Interviewer: Which surface of the target, the 4-fold beta flower protein from Gammaproteobacteria, does this antibody Fv cover?

Designer: Mostly a loop stretch mixing hydrophobic side chains with lysines. Everything said here about structure and binding comes from computed predictions, not measurement.

Interviewer: The target sequence is: MAETTLFDGSGAPVAYISDDAESNIYLWSGVAVAYIVDSHIYGFNGKHLGWFDQGIAWDEKGHPVGFVRSVCPKMAKLEPLKKLKKLLKLKSLRKLAPLRPLNKRAVSGWSLEEFLKQGAK

The starting heavy (HC) and light (LC) chains, each numbered sequentially, are: VH: EVQLQQSGAEVVRSGASVKLSCTASGFSISDARIHWVKQRPEKGLEWIGWINSVGYESYVPKFQGKATMTADTSSNTAYLQLSSLTSEDTAVYYCNAVRWVGNIMDSYWGQGTLVTVSA VL: DIVMTQSQKFMSTSVGDRVSITCKASQNVGKELAWYQQKPGQSPKLMIYSASSRYTGVPDRFTGSGSGTDFTLTISNMQSEDLADYFCQQFNGDPVTFGAGTKLELK

Computed backbone of the complex, before any changes:
Amino acid sequence: MAETTLFDGSGAPVAYISDDAESNIYLWSGVAVAYIVDSHIYGFNGKHLGWFDQGIAWDEKGHPVGFVRSVCPKMAKLEPLKKLKKLLKLKSLRKLAPLRPLNKRAVSGWSLEEFLKQGAK
Amino acid sequence: EVQLQQSGAEVVRSGASVKLSCTASGFSISDARIHWVKQRPEKGLEWIGWINSVGYESYVPKFQGKATMTADTSSNTAYLQLSSLTSEDTAVYYCNAVRWVGNIMDSYWGQGTLVTVSA
Amino acid sequence: DIVMTQSQKFMSTSVGDRVSITCKASQNVGKELAWYQQKPGQSPKLMIYSASSRYTGVPDRFTGSGSGTDFTLTISNMQSEDLADYFCQQFNGDPVTFGAGTKLELK
């Protein structure tokens, strides 16, 4: 199975969802910073970051922040070679997820990289 | 078998509007970016814009206000509406679905729809 | 807008020839360039994407090369079924743009 690339709102490839059982999200550098559980995006530090559905990563205010290629708001750029995956850090206990807000049209003020790095240990 | 089937040829009066359809079979339009391309007789290809299944879209500036793209995932159909038609709008209109697996591209074209604008 | 220039509108050729069709971008488009073939009354058909990647089912005699601003489509051992219009397309920037085309004709 191919891993799923996440593009930012400018069409740049920033991260990917691994094909492993835990749906870890790696930055292109090979560092895992987040993962997906039941459409929730959690950081490795346990912080709830947002939601992932319909190919879109949604921030906690309901703004889209990351995109699979087919739903990207700009023409997606070609993907560079991935660096080797680094060893996974232990995941901290998940914090309580907030109520999901309504989905909004305007793209998030977060860059996708900054959004995901909120979850770094 | 992957196919894009476009609606039939149209003869319409100047000043009217027309709505063209492009129905996918063999794949879901939710996996693709749908491009629309205009080609006047004996002319090159002119890109109109693209739309995806979540409603993001882009238009060449000259087509803003002229063209309106929509997509309906439940019918697996993309639409192009052209308004305030003039003789300059007489052309064949193609839909083109593009999807990627990594850096490998799939590209499918409809058969084209001829729109003829009469005075 | 990124202007794509195909300097020759027509090229005369014969079966068995090596043919090179050029395309120049007004600014750097990296490798985000495609080549299309179109025959009369037919839809365009993708031949080469990402500057040099052959699309599925395209014969080995079609080769794309170049990056940045200067691109070439080469047809080795030209066949009668290769007589068509050929268009380059950049997909690096918005809007997407096409070259005006190069028509291959028999001598």

The first mutant combines HC D31Q, R33L, G55W and N103K. D31 grazes target S70, and R33 hydrogen-bonds to the C72 and K74 backbone and lies against M75. G55's backbone bonds to R105, and N103 to E79's backbone.

Designer: Predicted affinity decreases. Q31 still grazes S70, L33 rests on S70, and W55 meets target W58 and R105. K103 loses contact, and LC V96 leaves M75. The lost hydrogen bonds may outweigh the new packing.

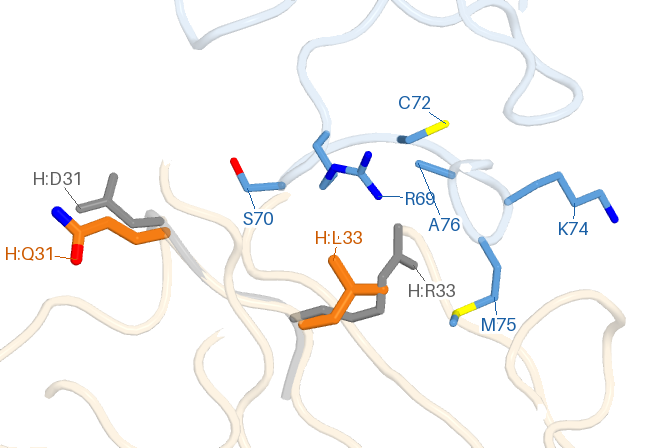
HC R33L and D31Q near target S70, C72, K74 and M75, with old side chains gray, new ones orange and target residues blue. These views use one predicted model apiece and draw its polar contacts as dashes; the text counts only contacts that most of the models share.

Interviewer: What about HC D31Y and A32N? Both original residues just brush target S70.

Designer: The calculation disfavors them. Y31 gains nothing, N32 loses contact, and HC S30 and N52 lose their bonds to S70 and V71. The larger side chains may unsettle the loop.

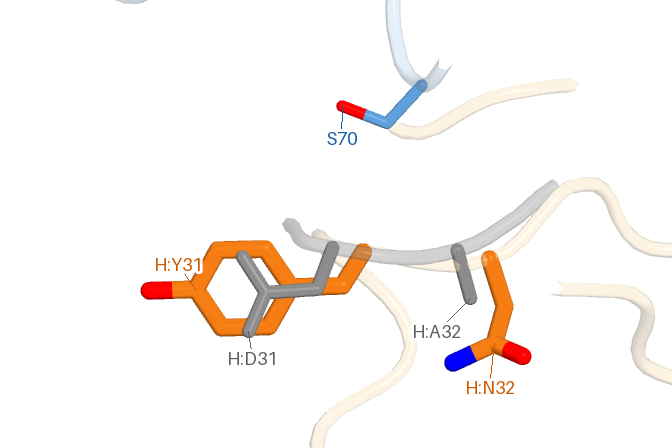
HC D31Y and A32N beside target S70.

Interviewer: Take HC D31N, N52E and Y56F. D31 skims target S70, N52 bonds to the V71 and C72 backbone, and Y56 lies on F67 and P73.

Designer: The modelled interaction gets weaker, and the antibody binds in another pose. N31 has no steady contact, E52 forms a salt bridge with target R94, and F56 meets E22, Y35, V37 and K91. Glutamate cannot donate hydrogen bonds as asparagine does, which may release the original site.

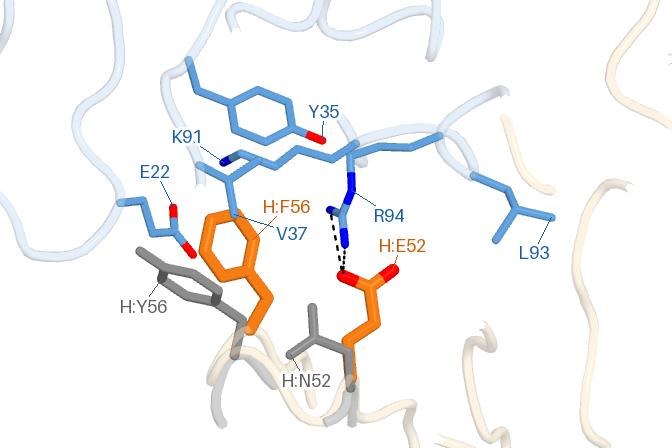
HC Y56F and N52E near target Y35, V37 and R94, with the old binder laid onto the new pose.

Interviewer: And HC R33F, W50K, S53F and G55D? R33 and W50 both contact target K74 and M75, and W50 also covers P73. S53 grazes V71, and G55 bonds to R105.

Designer: That is predicted to be severely damaging. No reliable binding arrangement emerges, so I can only suspect causes, such as exchanging tryptophan's broad ring for a positive charge beside K74.

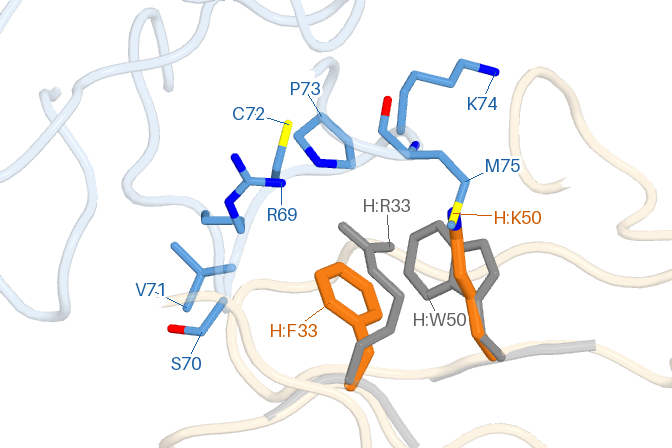
HC R33F and W50K near target P73, K74 and M75, with the mutant laid onto the earlier pose.

Interviewer: How about HC V54A with LC N92Y? V54 rests on target V71, and N92 has a backbone hydrogen bond with K77.

Designer: Predicted affinity increases, making this the baseline. A54 still touches V71, though HC N52 loses its bond there. Y92 keeps the K77 bond and adds packing. An aromatic ring suits lysine's long hydrocarbon stem, but either replacement could be responsible.

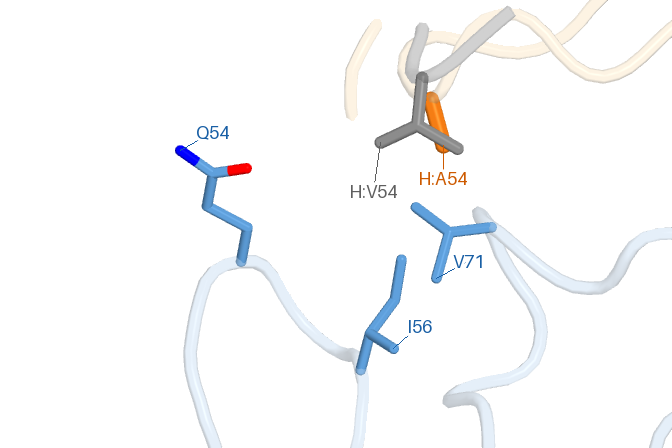
HC V54A near target Q54, I56 and V71.

Interviewer: Now HC A54L and LC S50N. A54 sits against target V71, while S50 barely reaches L78.

Designer: The modelled interaction weakens. L54 touches both I56 and V71, N50 settles against L78, and HC N52 regains its V71 bond. These added contacts don't explain the decline.

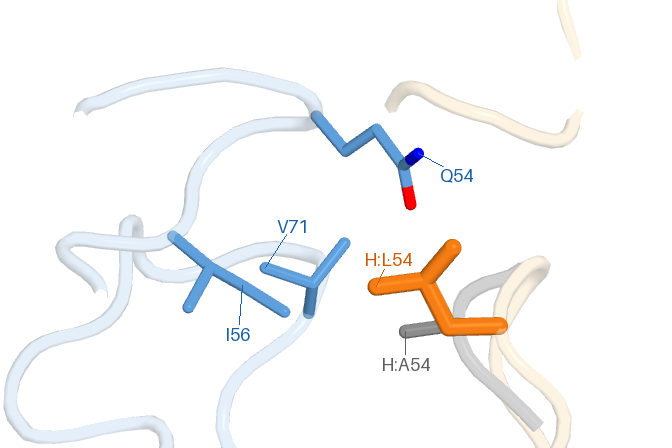
HC A54L near target Q54, I56 and V71.

Interviewer: Consider HC N52V and A54Y with LC K31Y and D94Q. N52 and A54 touch target V71, and N52 bonds to C72's backbone. K31 brushes L78, while D94 lies against M75 and bonds to its backbone.

Designer: The calculation strongly disfavors this mutant and cannot place it with confidence. Valine's side chain cannot hydrogen-bond, and tyrosine may crowd V71, but neither effect is isolated.

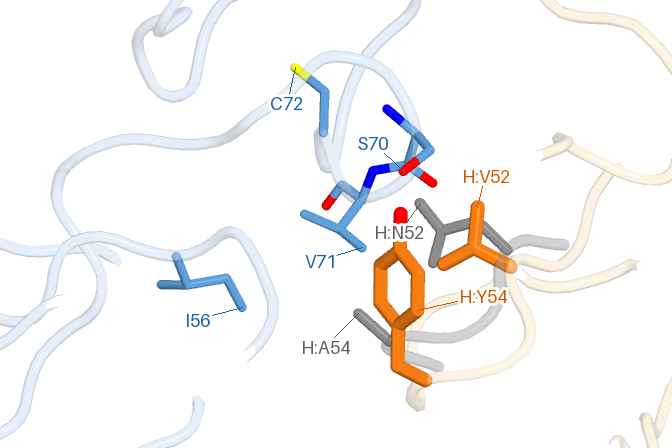
HC A54Y and N52V near target V71 and C72, with the mutant laid onto the earlier pose.

Interviewer: What of HC S30T and Y56W? S30 has a backbone bond with target S70, and Y56 covers F67 and P73.

Designer: They are predicted to be tolerated, with about no change, so the baseline stays. T30 keeps the bond. W56 keeps P73 and exchanges F67 for R105 and V107, apparently an even trade.

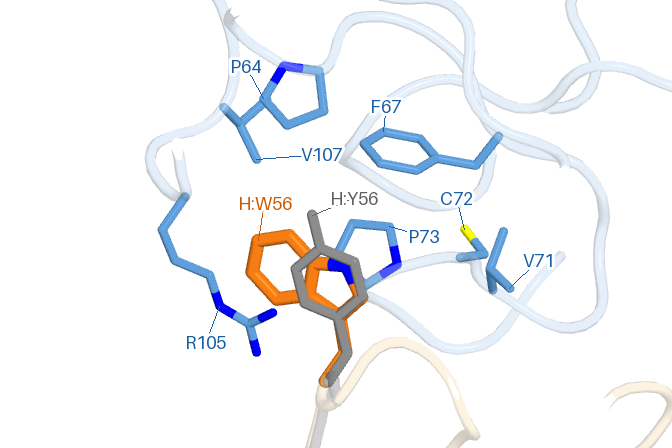
HC Y56W among target F67, P73, R105 and V107.

Interviewer: Next come HC W100Y, LC E32D and LC Y92N. W100 spans target R69 and L78. E32 and Y92 pack and hydrogen-bond with L78 and K77, respectively.

Designer: Predicted affinity falls. Y100 keeps only R69, while D32 and N92 lose steady contact. Smaller side chains probably fall short of L78. N92 does bond to K77 in the starting design, so its surroundings seem to matter.

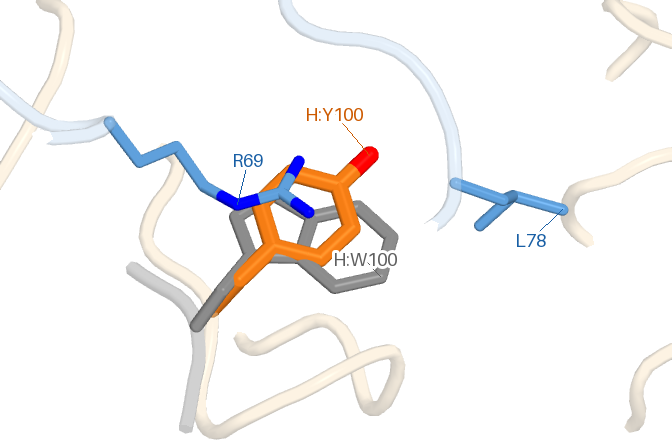
HC W100Y beside target R69 and L78.

Interviewer: Suppose we combine HC W50N and V101T with LC D94R and V96T. W50 covers target P73 through M75, D94 and V96 also contact M75, and V101 grazes A2.

Designer: The modelled interaction gets far weaker, with no dependable pose. A plausible cause is the loss of hydrophobic cover for M75, along with a positive charge near the target's lysines.

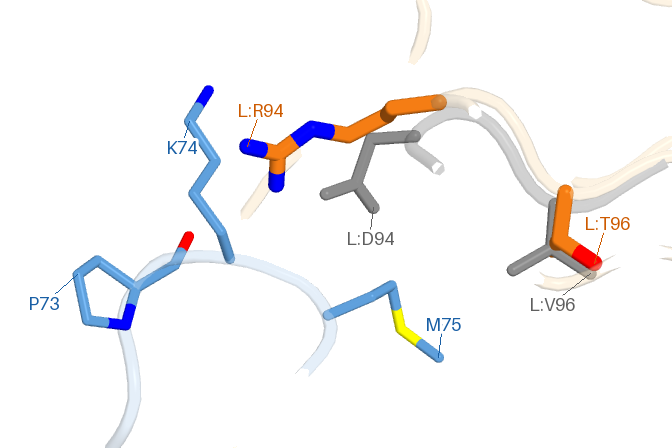
LC D94R and V96T near target P73, K74 and M75, with the mutant laid onto the earlier pose.

Interviewer: And HC R33Q, Y56W, V101D and D106S? R33 bonds to target K74's backbone and touches M75. Y56 covers F67 and P73, V101 grazes A2, and D106 has no steady contact.

Designer: This set is predicted to be advantageous and becomes the baseline. Q33 only skims M75, W56 meets C72, P73 and V107, and D101 and S106 change no contacts. HC N52 gains S70, while HC H35 loses M75. The contacts offer no clear explanation, though removing arginine near K74 may ease repulsion.

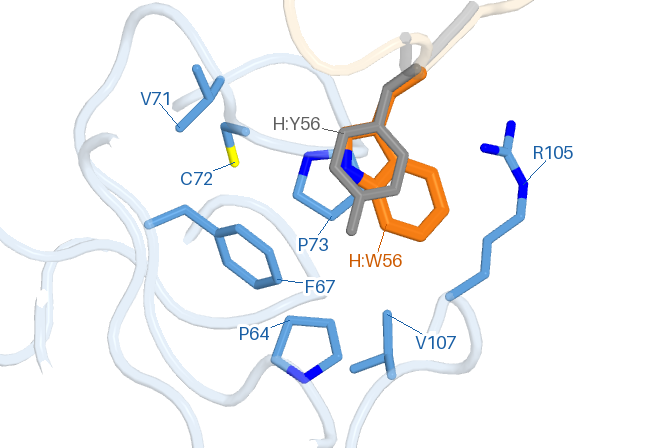
HC Y56W near target C72, P73 and V107.

Interviewer: What about the reversal HC W56Y, plus LC G30N and G93S? W56 touches target C72, P73 and V107. G30 has no steady contact, and G93 brushes M75.

Designer: The calculation favors it, and all three carry forward. Y56 returns to F67 and P73, N30 stays clear of the target, and S93 lightly touches M75 and K77. Since the two aromatics performed similarly earlier, replacing the flexible glycines may help by steadying the LC loops.

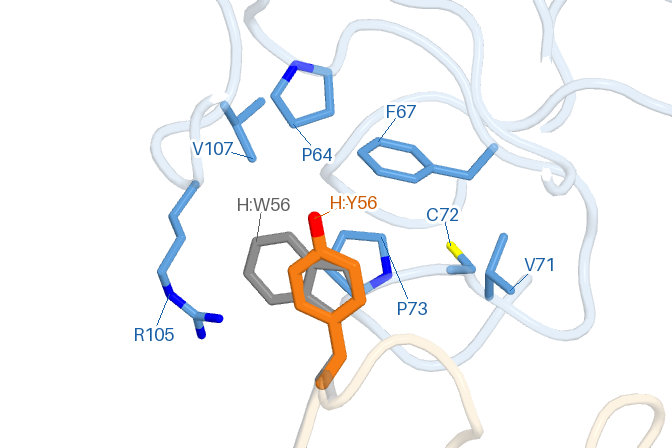
HC W56Y near target F67, C72, P73 and V107.

Interviewer: Then HC N103D and LC D94E? N103 and D94 lie against target E79 and M75, respectively, each bonding to the backbone.

Designer: Predicted affinity drops sharply. D103 loses contact, and E94 touches M75 without the bond. HC N52 also leaves S70, and LC S50 loses its packing against L78. E79 may repel aspartate, but lysine lost contact here too, so asparagine's particular hydrogen-bond geometry probably matters.

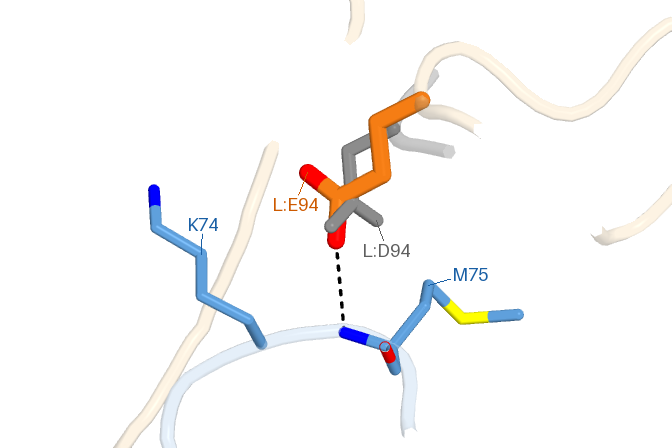
LC D94E beside target K74 and M75.

Interviewer: Take HC Q33I and Y56I with LC S50F. Q33 skims target M75, Y56 covers F67 and P73, and S50 rests on L78.

Designer: They are predicted to be highly damaging, leaving no credible pose. Isoleucine lacks a flat face for P73, and phenylalanine may crowd L78, though the causes cannot be separated.

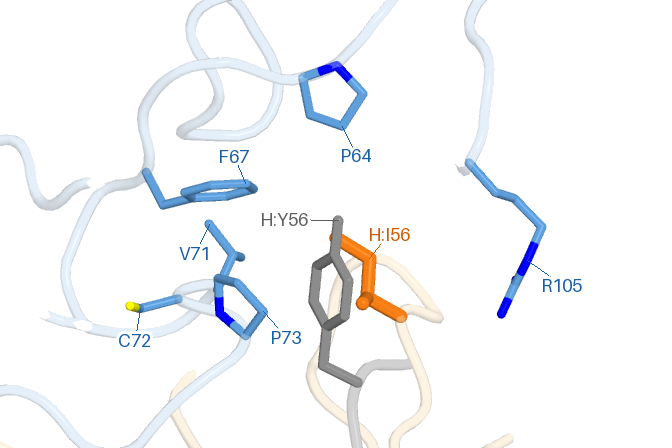
HC Y56I near target F67 and P73.

Interviewer: Which design comes out best overall?

Designer: The one carrying HC R33Q, V54A, V101D and D106S with LC G30N, N92Y and G93S. Its interface is confidently modelled, and its predicted affinity is far above the starting design's.

Its sequences are: VH: EVQLQQSGAEVVRSGASVKLSCTASGFSISDAQIHWVKQRPEKGLEWIGWINSAGYESYVPKFQGKATMTADTSSNTAYLQLSSLTSEDTAVYYCNAVRWDGNIMSSYWGQGTLVTVSA VL: DIVMTQSQKFMSTSVGDRVSITCKASQNVNKELAWYQQKPGQSPKLMIYSASSRYTGVPDRFTGSGSGTDFTLTISNMQSEDLADYFCQQFYSDPVTFGAGTKLELK

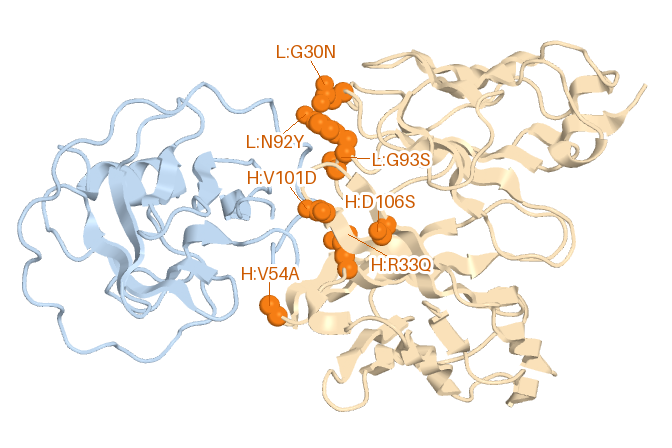
The final complex, with the target pale blue, the binder pale orange and side chains differing from the start as orange spheres.

Interviewer: So what does this target want?

Designer: The predictions favor aromatic faces along its loop: HC W50 over P73 through M75, tyrosine or tryptophan at HC 56 on P73, HC W100 across R69 and L78, and LC Y92 on K77. They favor keeping HC N52, HC N103, LC E32 and LC D94, which bond to the backbone of target C72, E79, L78 and M75, respectively. Small side chains suit HC 54 and LC 50, and LC V96 gives M75 hydrophobic cover.

Bearing in mind that replacements always come in groups here, the predictions argue against hydrophobic residues at HC 33, shrinking the tryptophans at HC 50 and 100, and altering the length or charge of those backbone-binding side chains.